# Designing a nanobody against an elongation factor EFG domain-containing protein

The target, an elongation factor EFG domain-containing protein from Eubacteriales: MAFKIAGSMAFKDAMKKAGGILLEPIMKVIVVVPEDYMGDVIGNINSRRGRIEGMEARSGAQEIRAFVPLSEMFGYATDLRSRTQGRGNYSMEFDHYEQCPKSIQDKVIADAK

The starting nanobody, numbered sequentially along its chain: QLQLVESGGGLVQAGGSLRLSCTASGFTGAAGWFRQGPGKEREFVASISGSGRSTYYADSVKGRFTISRDNAKNTLYLQMNSLKSEDTAVYYCAASEERDTLFLILFEYWGKGTRVTVSS

Predicted complex (target, then binder):
């Protein structure tokens, strides 16, 4: 998946001069893992700016529901597999847009080199 | 180059309604409303995709505010119902060149704002 964000000084300049505001897509993410991996998975979701919505048990596993920005979901399949020794699954679907926090907007600008 | 002009602000009692309008020389992409209350930073209120098919709202206004657009008239609307004192702010019309996408939306064109005051 290619990024559509301009990676130039023109993008950075426009953001600063215009006082631009970014909205980012927020995904509803459902992760199913064995109980032994819940702590690591929850911690990883939180580190990806995720918000845990809820959890419930399902036939020997735990279902974790969260909202996570799309930009933080790149590489998640591989990371989840590694953290859960291949036993974790997830799905995601678009849910809504949120205004990027200023720190994230600043990071997006910095990363557009 | 792109000029956005808001209108429709004013004084209204709590529980009342207002309709804001924003005319532009040309909308090409997503459009939205932001507001800035006293002592606060500008915050997102509502947005609508270039086609008008998708709308998004801040939690604080869901169910009370409705964004819409008329692309033939280059006009953006915000219908504000059940107004509260917390809605008191300068409301800004904003535009993006991003039309309909699942990626970041940059609002880089702004009007000068229209003041909305909600009295108790």
């Amino acid at each position: 998946m290619a990024f559509k964000i301009a990676g130039s000084m023109a993008f950075k300049d426009a953001m600063k001069k215009a006082g631009g505001i970014l909205l980012e897509p927020i995904m509803k993410v459902i992760v199913v893992v064995p109980e032994d991996y819940m702590g690591d998975v929850i911690g990883n979701i939180n580190s990806r700016r995720g918000r845990i919505e809820g959890m419930e048990a399902r036939s020997g596993a735990q279902e974790i529901r969260a909202f996570v920005p799309l930009s933080e979901m790149f590489g998640y399949a591989t990371d989840l597999r590694s953290r859960t020794q291949g036993r974790g699954n997830y799905s995601m679907e678009f849910d809504h847009y949120e205004q990027c926090p200023k720190s994230i907007q600043d990071k997006v600008i910095a990363d557009a080199k | 180059q792109l000029q956005l002009v808001e209108s429709g602000g004013g004084l209204v009692q709590a529980g009342g309604s207002l309709r804001l309008s924003c005319t532009a020389s040309g909308f090409t992409g997503a459009a939205g409303w932001f507001r800035q209350g006293p002592g606060k930073e500008r915050e997102f209120v509502a947005s609508i995709s270039g086609s008008g098919r998708s709308t998004y709202y801040a939690d604080s206004v869901k169910g009370r505010f409705t964004i819409s657009r008329d692309n033939a008239k280059n006009t953006l609307y915000l219908q504000m119902n059940s107004l509260k004192s917390e809605d008191t702010a300068v409301y800004y019309c904003a535009a993006s060149e991003e039309r309909d996408t699942l990626f970041l939306i940059l609002f880089e064109y702004w009007g000068k704002g229209t003041r909305v005051t909600v009295s108790s």

Every structure and every effect on binding described here is computed, not measured.

## The binder loop along the target's strand

Does the binder change I105L favour binding or disfavour it? It strongly disfavours predicted binding. Binder I105 shares a backbone hydrogen bond with target L23 and rests against target Y97, whereas the leucine candidate cannot be placed reliably. These contacts do not explain why so conservative a change costs so much.

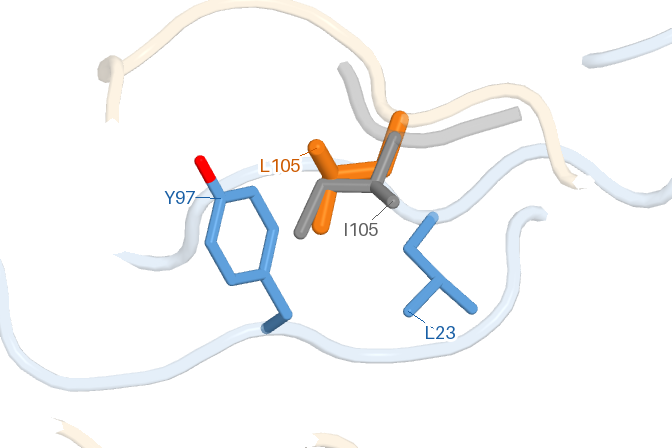
I105L beside target L23 and Y97, with the old side chain gray, the new one orange and the target's residues blue. In every panel, a dashed line is a polar contact in that particular model; the text goes by what most predictions agree on, which may be fewer bonds.

Is I105M + F107Y harmful or helpful? Very harmful, the prediction suggests. Binder I105 and F107 pair their backbones with target L23 and I21, and F107 also leans on L23. No dependable complex emerges, and either change could be responsible.

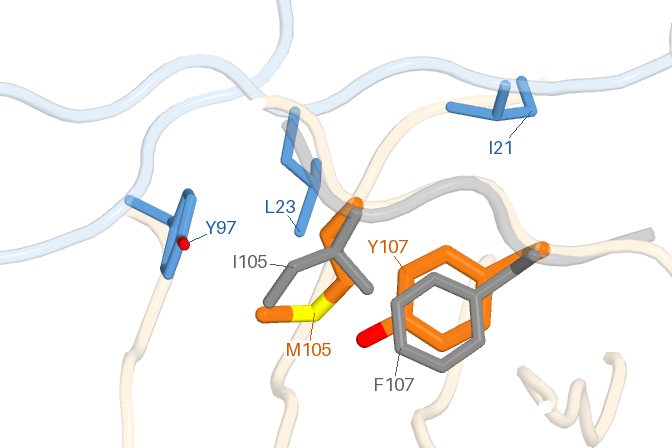
I105M + F107Y beside target I21, L23 and Y97.

Is it correct to say that L104D + I105R outperforms the incumbent, still the starting design? Incorrect; it is predicted to underperform, with an uncertain binding arrangement. Binder L104 touches target I5, L22 and E24, and I105 touches target Y97. Charges probably suit these largely nonpolar surroundings poorly.

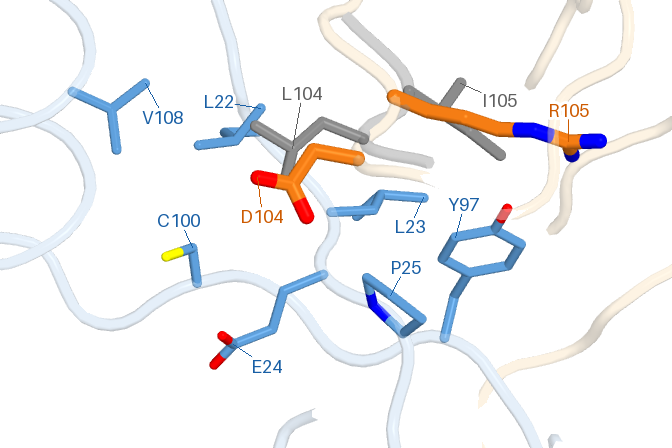
L104D + I105R near target L22, L23, E24 and Y97.

Does T101F + L106H + F107Y hurt binding? Yes, predicted binding suffers badly, and no convincing fit remains. Binder T101 hydrogen-bonds through its backbone to target Y97, F107 pairs with target I21, and L106 nestles among target F11, M15, G20 and L22. Histidine may be too polar for that patch, but its effect is not isolated.

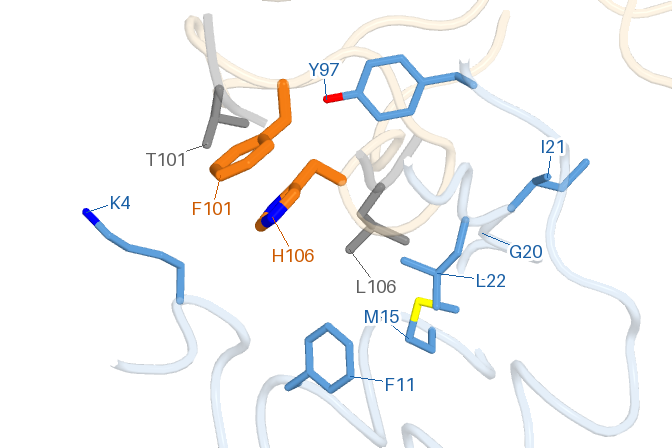
L106H + T101F, overlaid on the incumbent's pose, near target F11, M15, L22 and Y97.

Does F103G + L104I favour binding or disfavour it? It heavily disfavours modelled binding, leaving the binder's position unresolved. In the incumbent, F103's backbone bonds to target Y97, and L104 lies against target I5, L22 and E24. A flexible glycine beside a beta-branched residue might unsettle this version of the loop.

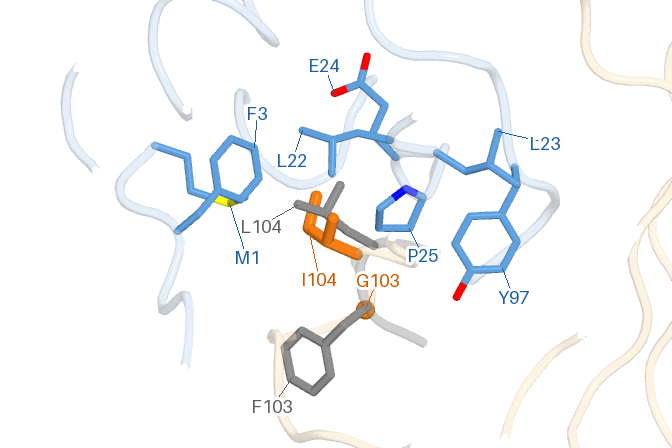
F103G + L104I near target F3, L22, E24 and Y97.

Is F103I + L104K + L106R harmful or helpful? Severely harmful, by prediction, with no trustworthy placement. Besides removing the ring at binder 103, it puts positive charges in place of both leucines touching target L22. Burying those charges is likely to be costly.

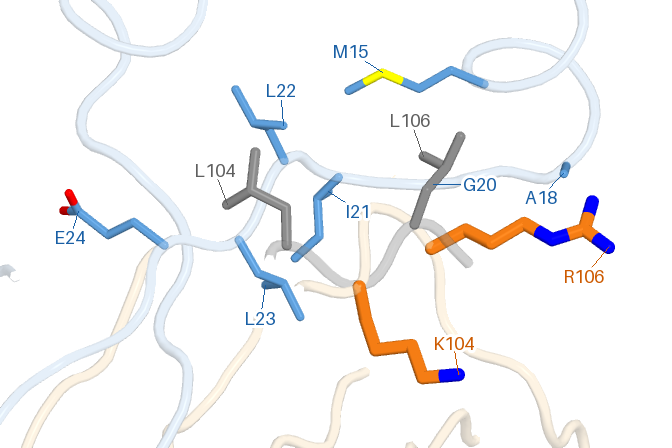
L104K + L106R near target M15, G20, L22 and E24.

Is it correct to say that L104Y + L106V outperforms the incumbent? Correct; it is predicted to bind better and becomes the incumbent. Binder Y104 keeps leucine's partners and also reaches target F3, C100 and V108. The smaller V106 gives up target G20 but retains F11, M15 and L22.

Elsewhere, binder R99, D100 and L102 engage target F11, A6 and F3 respectively, while packing on target H96 and Q99 is lost. Tyrosine's reach plausibly helps, though the two changes share the credit.

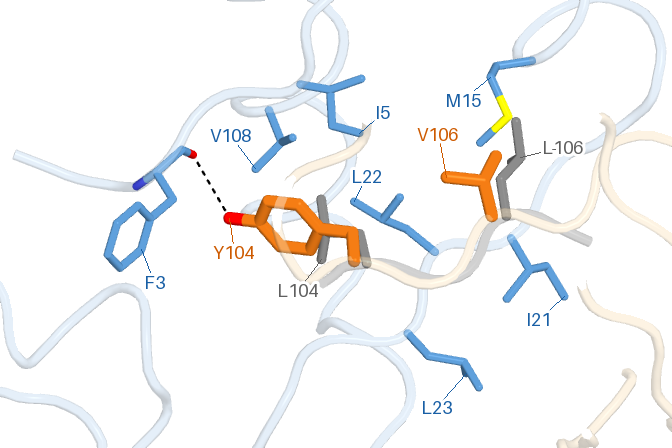
L104Y + L106V among target F3, I5, M15, L22 and V108.

## The framework and loop around the target's strands

Does Y56Q + I105L hurt binding? No, computed binding is essentially unchanged, so the incumbent stays. Binder Q56 trades target F94 for H96 and hydrogen-bonds to the backbone of target Y97. Binder L105 reproduces isoleucine's contacts with target L23 and Y97, suggesting that leucine's earlier penalty depends on the surrounding sequence.

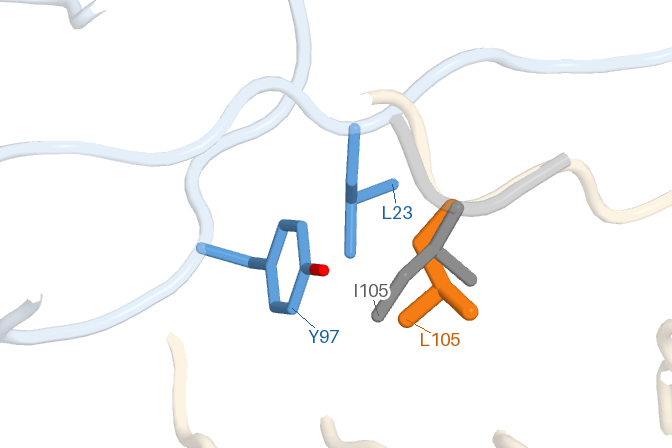
I105L against target L23 and Y97.

Does R99S + F107D favour binding or disfavour it? It sharply disfavours predicted binding, and no reliable complex forms. The changes remove binder side chains that rest on target F11 and L23 respectively. Aspartate seems a poor substitute for a ring lying against leucine, though serine may contribute too.

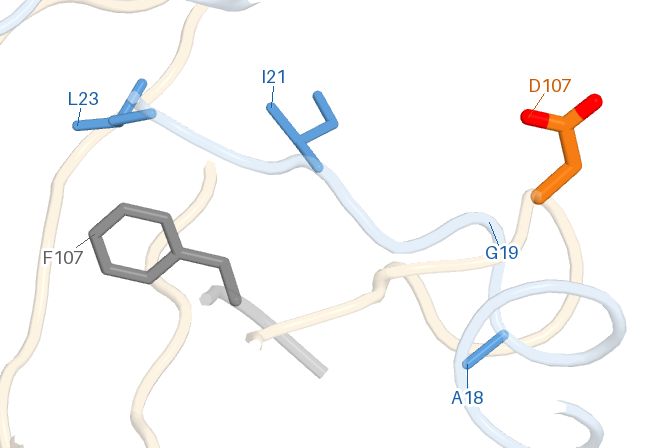
F107D, overlaid on the incumbent's pose, near target A18, I21 and L23.

Is Y56N + L102G harmful or helpful? Helpful, according to the prediction, and both changes carry forward. Binder N56 leaves target F94 but gains a hydrogen bond to the backbone of Y97, while binder G102 lets go of target F3. Binder R99, D100 and F103 also lose interactions, so contacts alone hardly explain the gain.

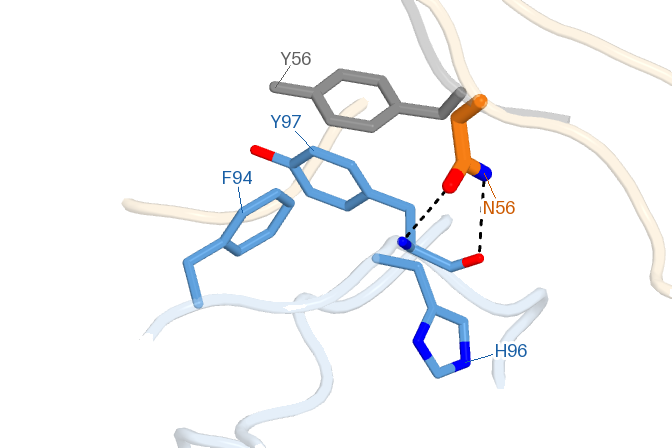
Y56N beside target F94, H96 and Y97.

## The loop between the target's strands and helices

Is it correct to say that Y104R + E108D outperforms the incumbent? Incorrect; its expected binding is far weaker. Binder R104 lies along target L22, L23 and E24 but loses tyrosine's contacts with I5, C100 and V108. Binder 108 touches target A14 either way, which makes arginine the likelier cause.

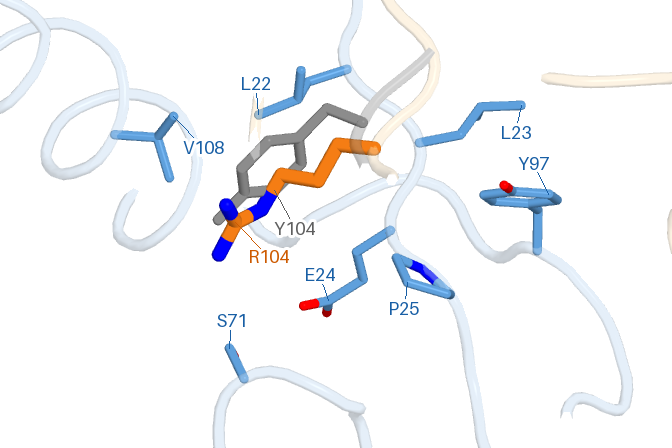
Y104R near target L22, L23, E24 and V108.

Does R99L + I105T hurt binding? Yes, greatly, in a prediction that finds no settled arrangement. Binder R99 only grazes target A10 and F11, whereas I105 sits against target L23 and Y97. A smaller, polar threonine may cover that pair poorly, although it is not tested alone.

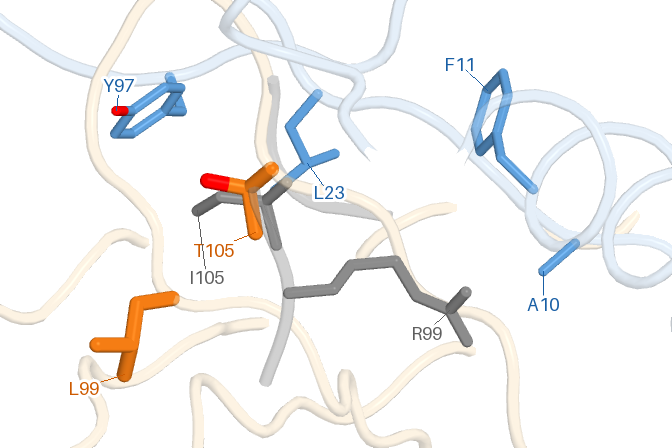
R99L + I105T near target A10, F11, L23 and Y97.

Does Y104H favour binding or disfavour it? It disfavours modelled binding. Histidine keeps target L22, E24 and V108 but loses I5 and C100. A ring alone is apparently not enough, and tyrosine's larger, more hydrophobic one seems to fit better.

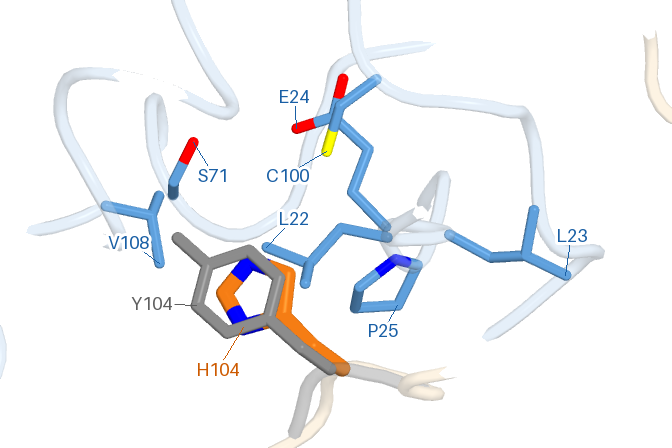
Y104H among target L22, E24, C100 and V108.

Is D100V harmful or helpful? Neither, apparently: predicted binding is about level, and the change is not kept. Aspartate merely brushes target I5 and A6, and valine brushes only A6, so little seems to be exchanged.

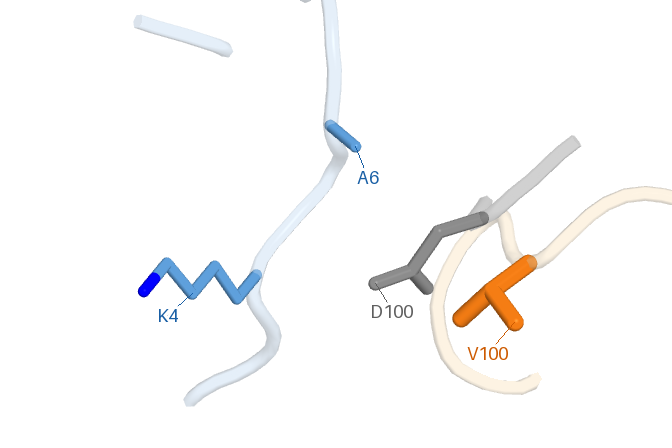
D100V beside target K4 and A6.

Is it correct to say that E97I + F103G outperforms the incumbent? Correct; computed binding improves, and this candidate takes over. Binder 97 has no lasting target contact before or after. Glycine abandons F103's packing against target F3, P25, L70, S71 and F74, while binder R99 and D100 regain target F11 and A6. The loop may settle more favourably with glycines at both 102 and 103, but E97I's share is unknown.

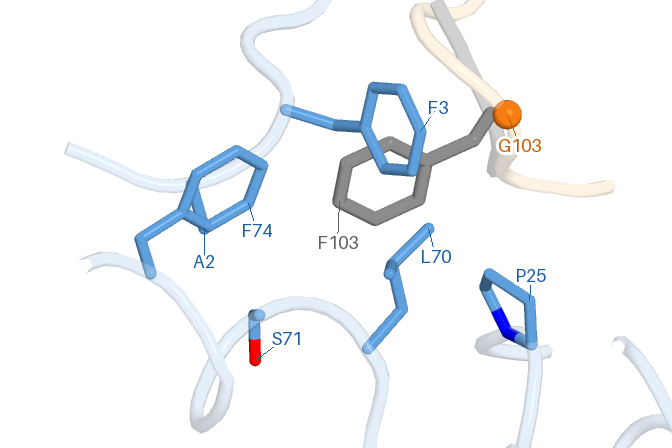
F103G near target F3, P25, L70, S71 and F74.

Does D100G + Y104M hurt binding? Yes, it weakens predicted binding. Binder G100 keeps the backbone bond to target A6 but loses the packing there, and M104 exchanges target I5 and C100 for F3. Binder V106 also slips off target M15. New contacts from binder R99 and T101 seem not to compensate.

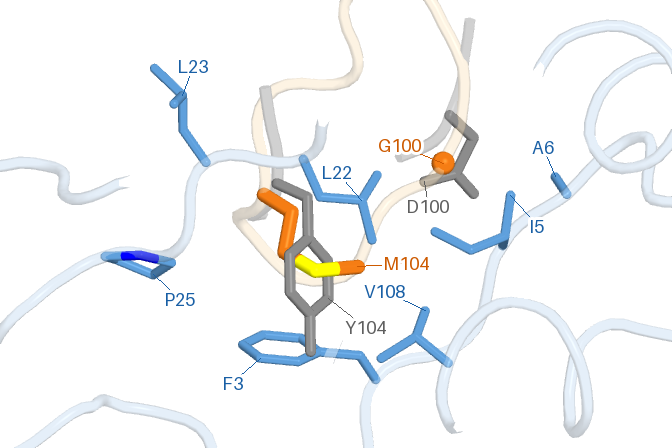
D100G + Y104M near target F3, I5, A6, L22 and V108.

## The loop's flanks and the framework

Does E108I favour binding or disfavour it? It favours predicted binding and joins the incumbent. Both side chains only skim target A14, M15, A18 and G20, so the benefit may come from removing a charge beside a nonpolar surface. Meanwhile, binder I97 replaces R99 against target F11, and binder D100 releases target A6.

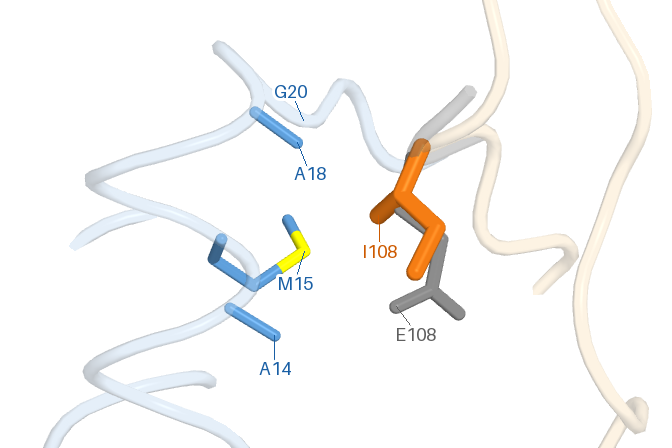
E108I beside target A14, M15, A18 and G20.

Is N56Y + Y104S harmful or helpful? Very harmful, as modelled. Binder Y56 regains target F94 but loses the hydrogen bond to Y97. Binder S104 keeps only target L22, dropping E24, C100 and V108, and binder I105 stops packing against target L23. Given the histidine result, losing tyrosine at 104 is the likelier cause.

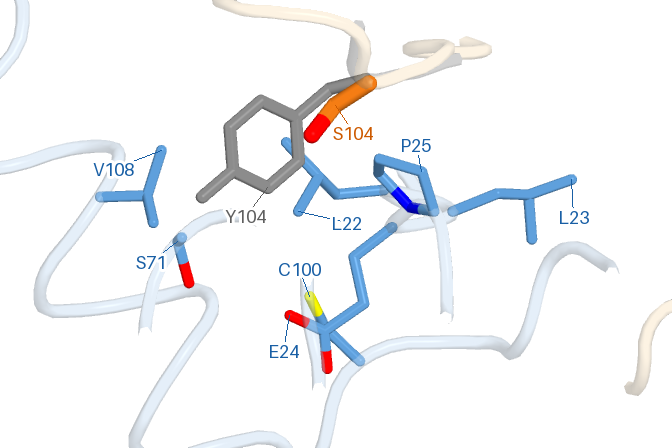
Y104S among target L22, E24, C100 and V108.

Is it correct to say that N56Y + D100L + I105L outperforms the incumbent? Correct; it is expected to bind better, and all three changes are kept. Binder L100 lies against target F11 and L22, where aspartate makes no stable contact. Binder Y56 swaps its predecessor's hydrogen bond for broader packing across target F94, H96 and Y97, and L105 preserves isoleucine's contacts.

Binder R99 also returns to target F11 and bonds to the backbone of K113, while binder Y104 leaves target L22. The added hydrophobic coverage is a plausible explanation, though no change is isolated.

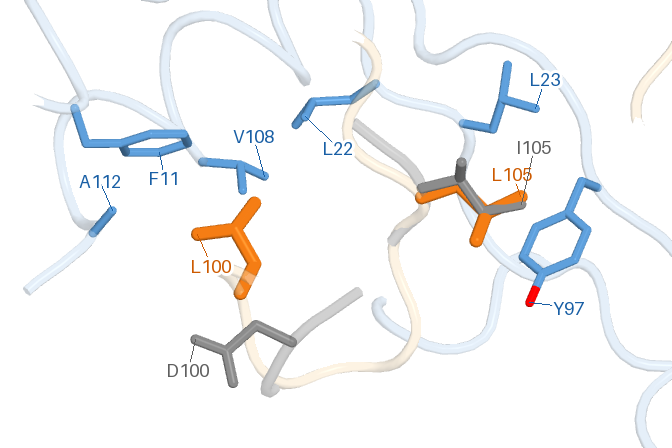
D100L + I105L near target F11, L22, L23 and Y97.

## What the target wants from a binder

That candidate is the best overall, with far better predicted binding than the start: QLQLVESGGGLVQAGGSLRLSCTASGFTGAAGWFRQGPGKEREFVASISGSGRSTYYADSVKGRFTISRDNAKNTLYLQMNSLKSEDTAVYYCAASIERLTGGYLVFIYWGKGTRVTVSS

It carries E97I + D100L + L102G + F103G + L104Y + I105L + L106V + E108I.

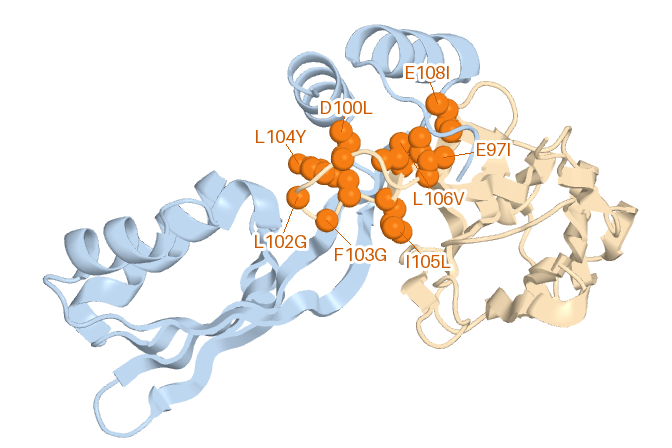
The final complex, with the target pale blue, the binder pale orange and side chains that differ from the start as orange spheres.

The predictions favour a loop that pairs its backbone with the target's strand, binder 105 with target L23 and binder 107 with target I21, amid hydrophobic side chains. They favour isoleucine or, depending on context, leucine at 105, and phenylalanine at 107. Binder 106 suits an aliphatic residue such as valine against target F11, M15 and L22. At binder 104 the preference is tyrosine, reaching target E24, C100 and V108.

Around this core, the favoured design sets binder I108 against the helix at target A14, M15 and A18, and binder L100 against target F11 and L22. Binder F34, R42, F44 and W110 together cover target I21, L23 and Q99. Either tyrosine or asparagine at binder 56 can engage target Y97, and glycines can serve at binder 102 and 103.

The predictions discourage charged residues from binder 104 through 107, glutamate at 108, and smaller or nonaromatic replacements for Y104, although most of this evidence comes from combined changes. They also caution against dismissing a change too early: I105L and F103G each appear in a much weaker predicted binder, yet both belong to the best.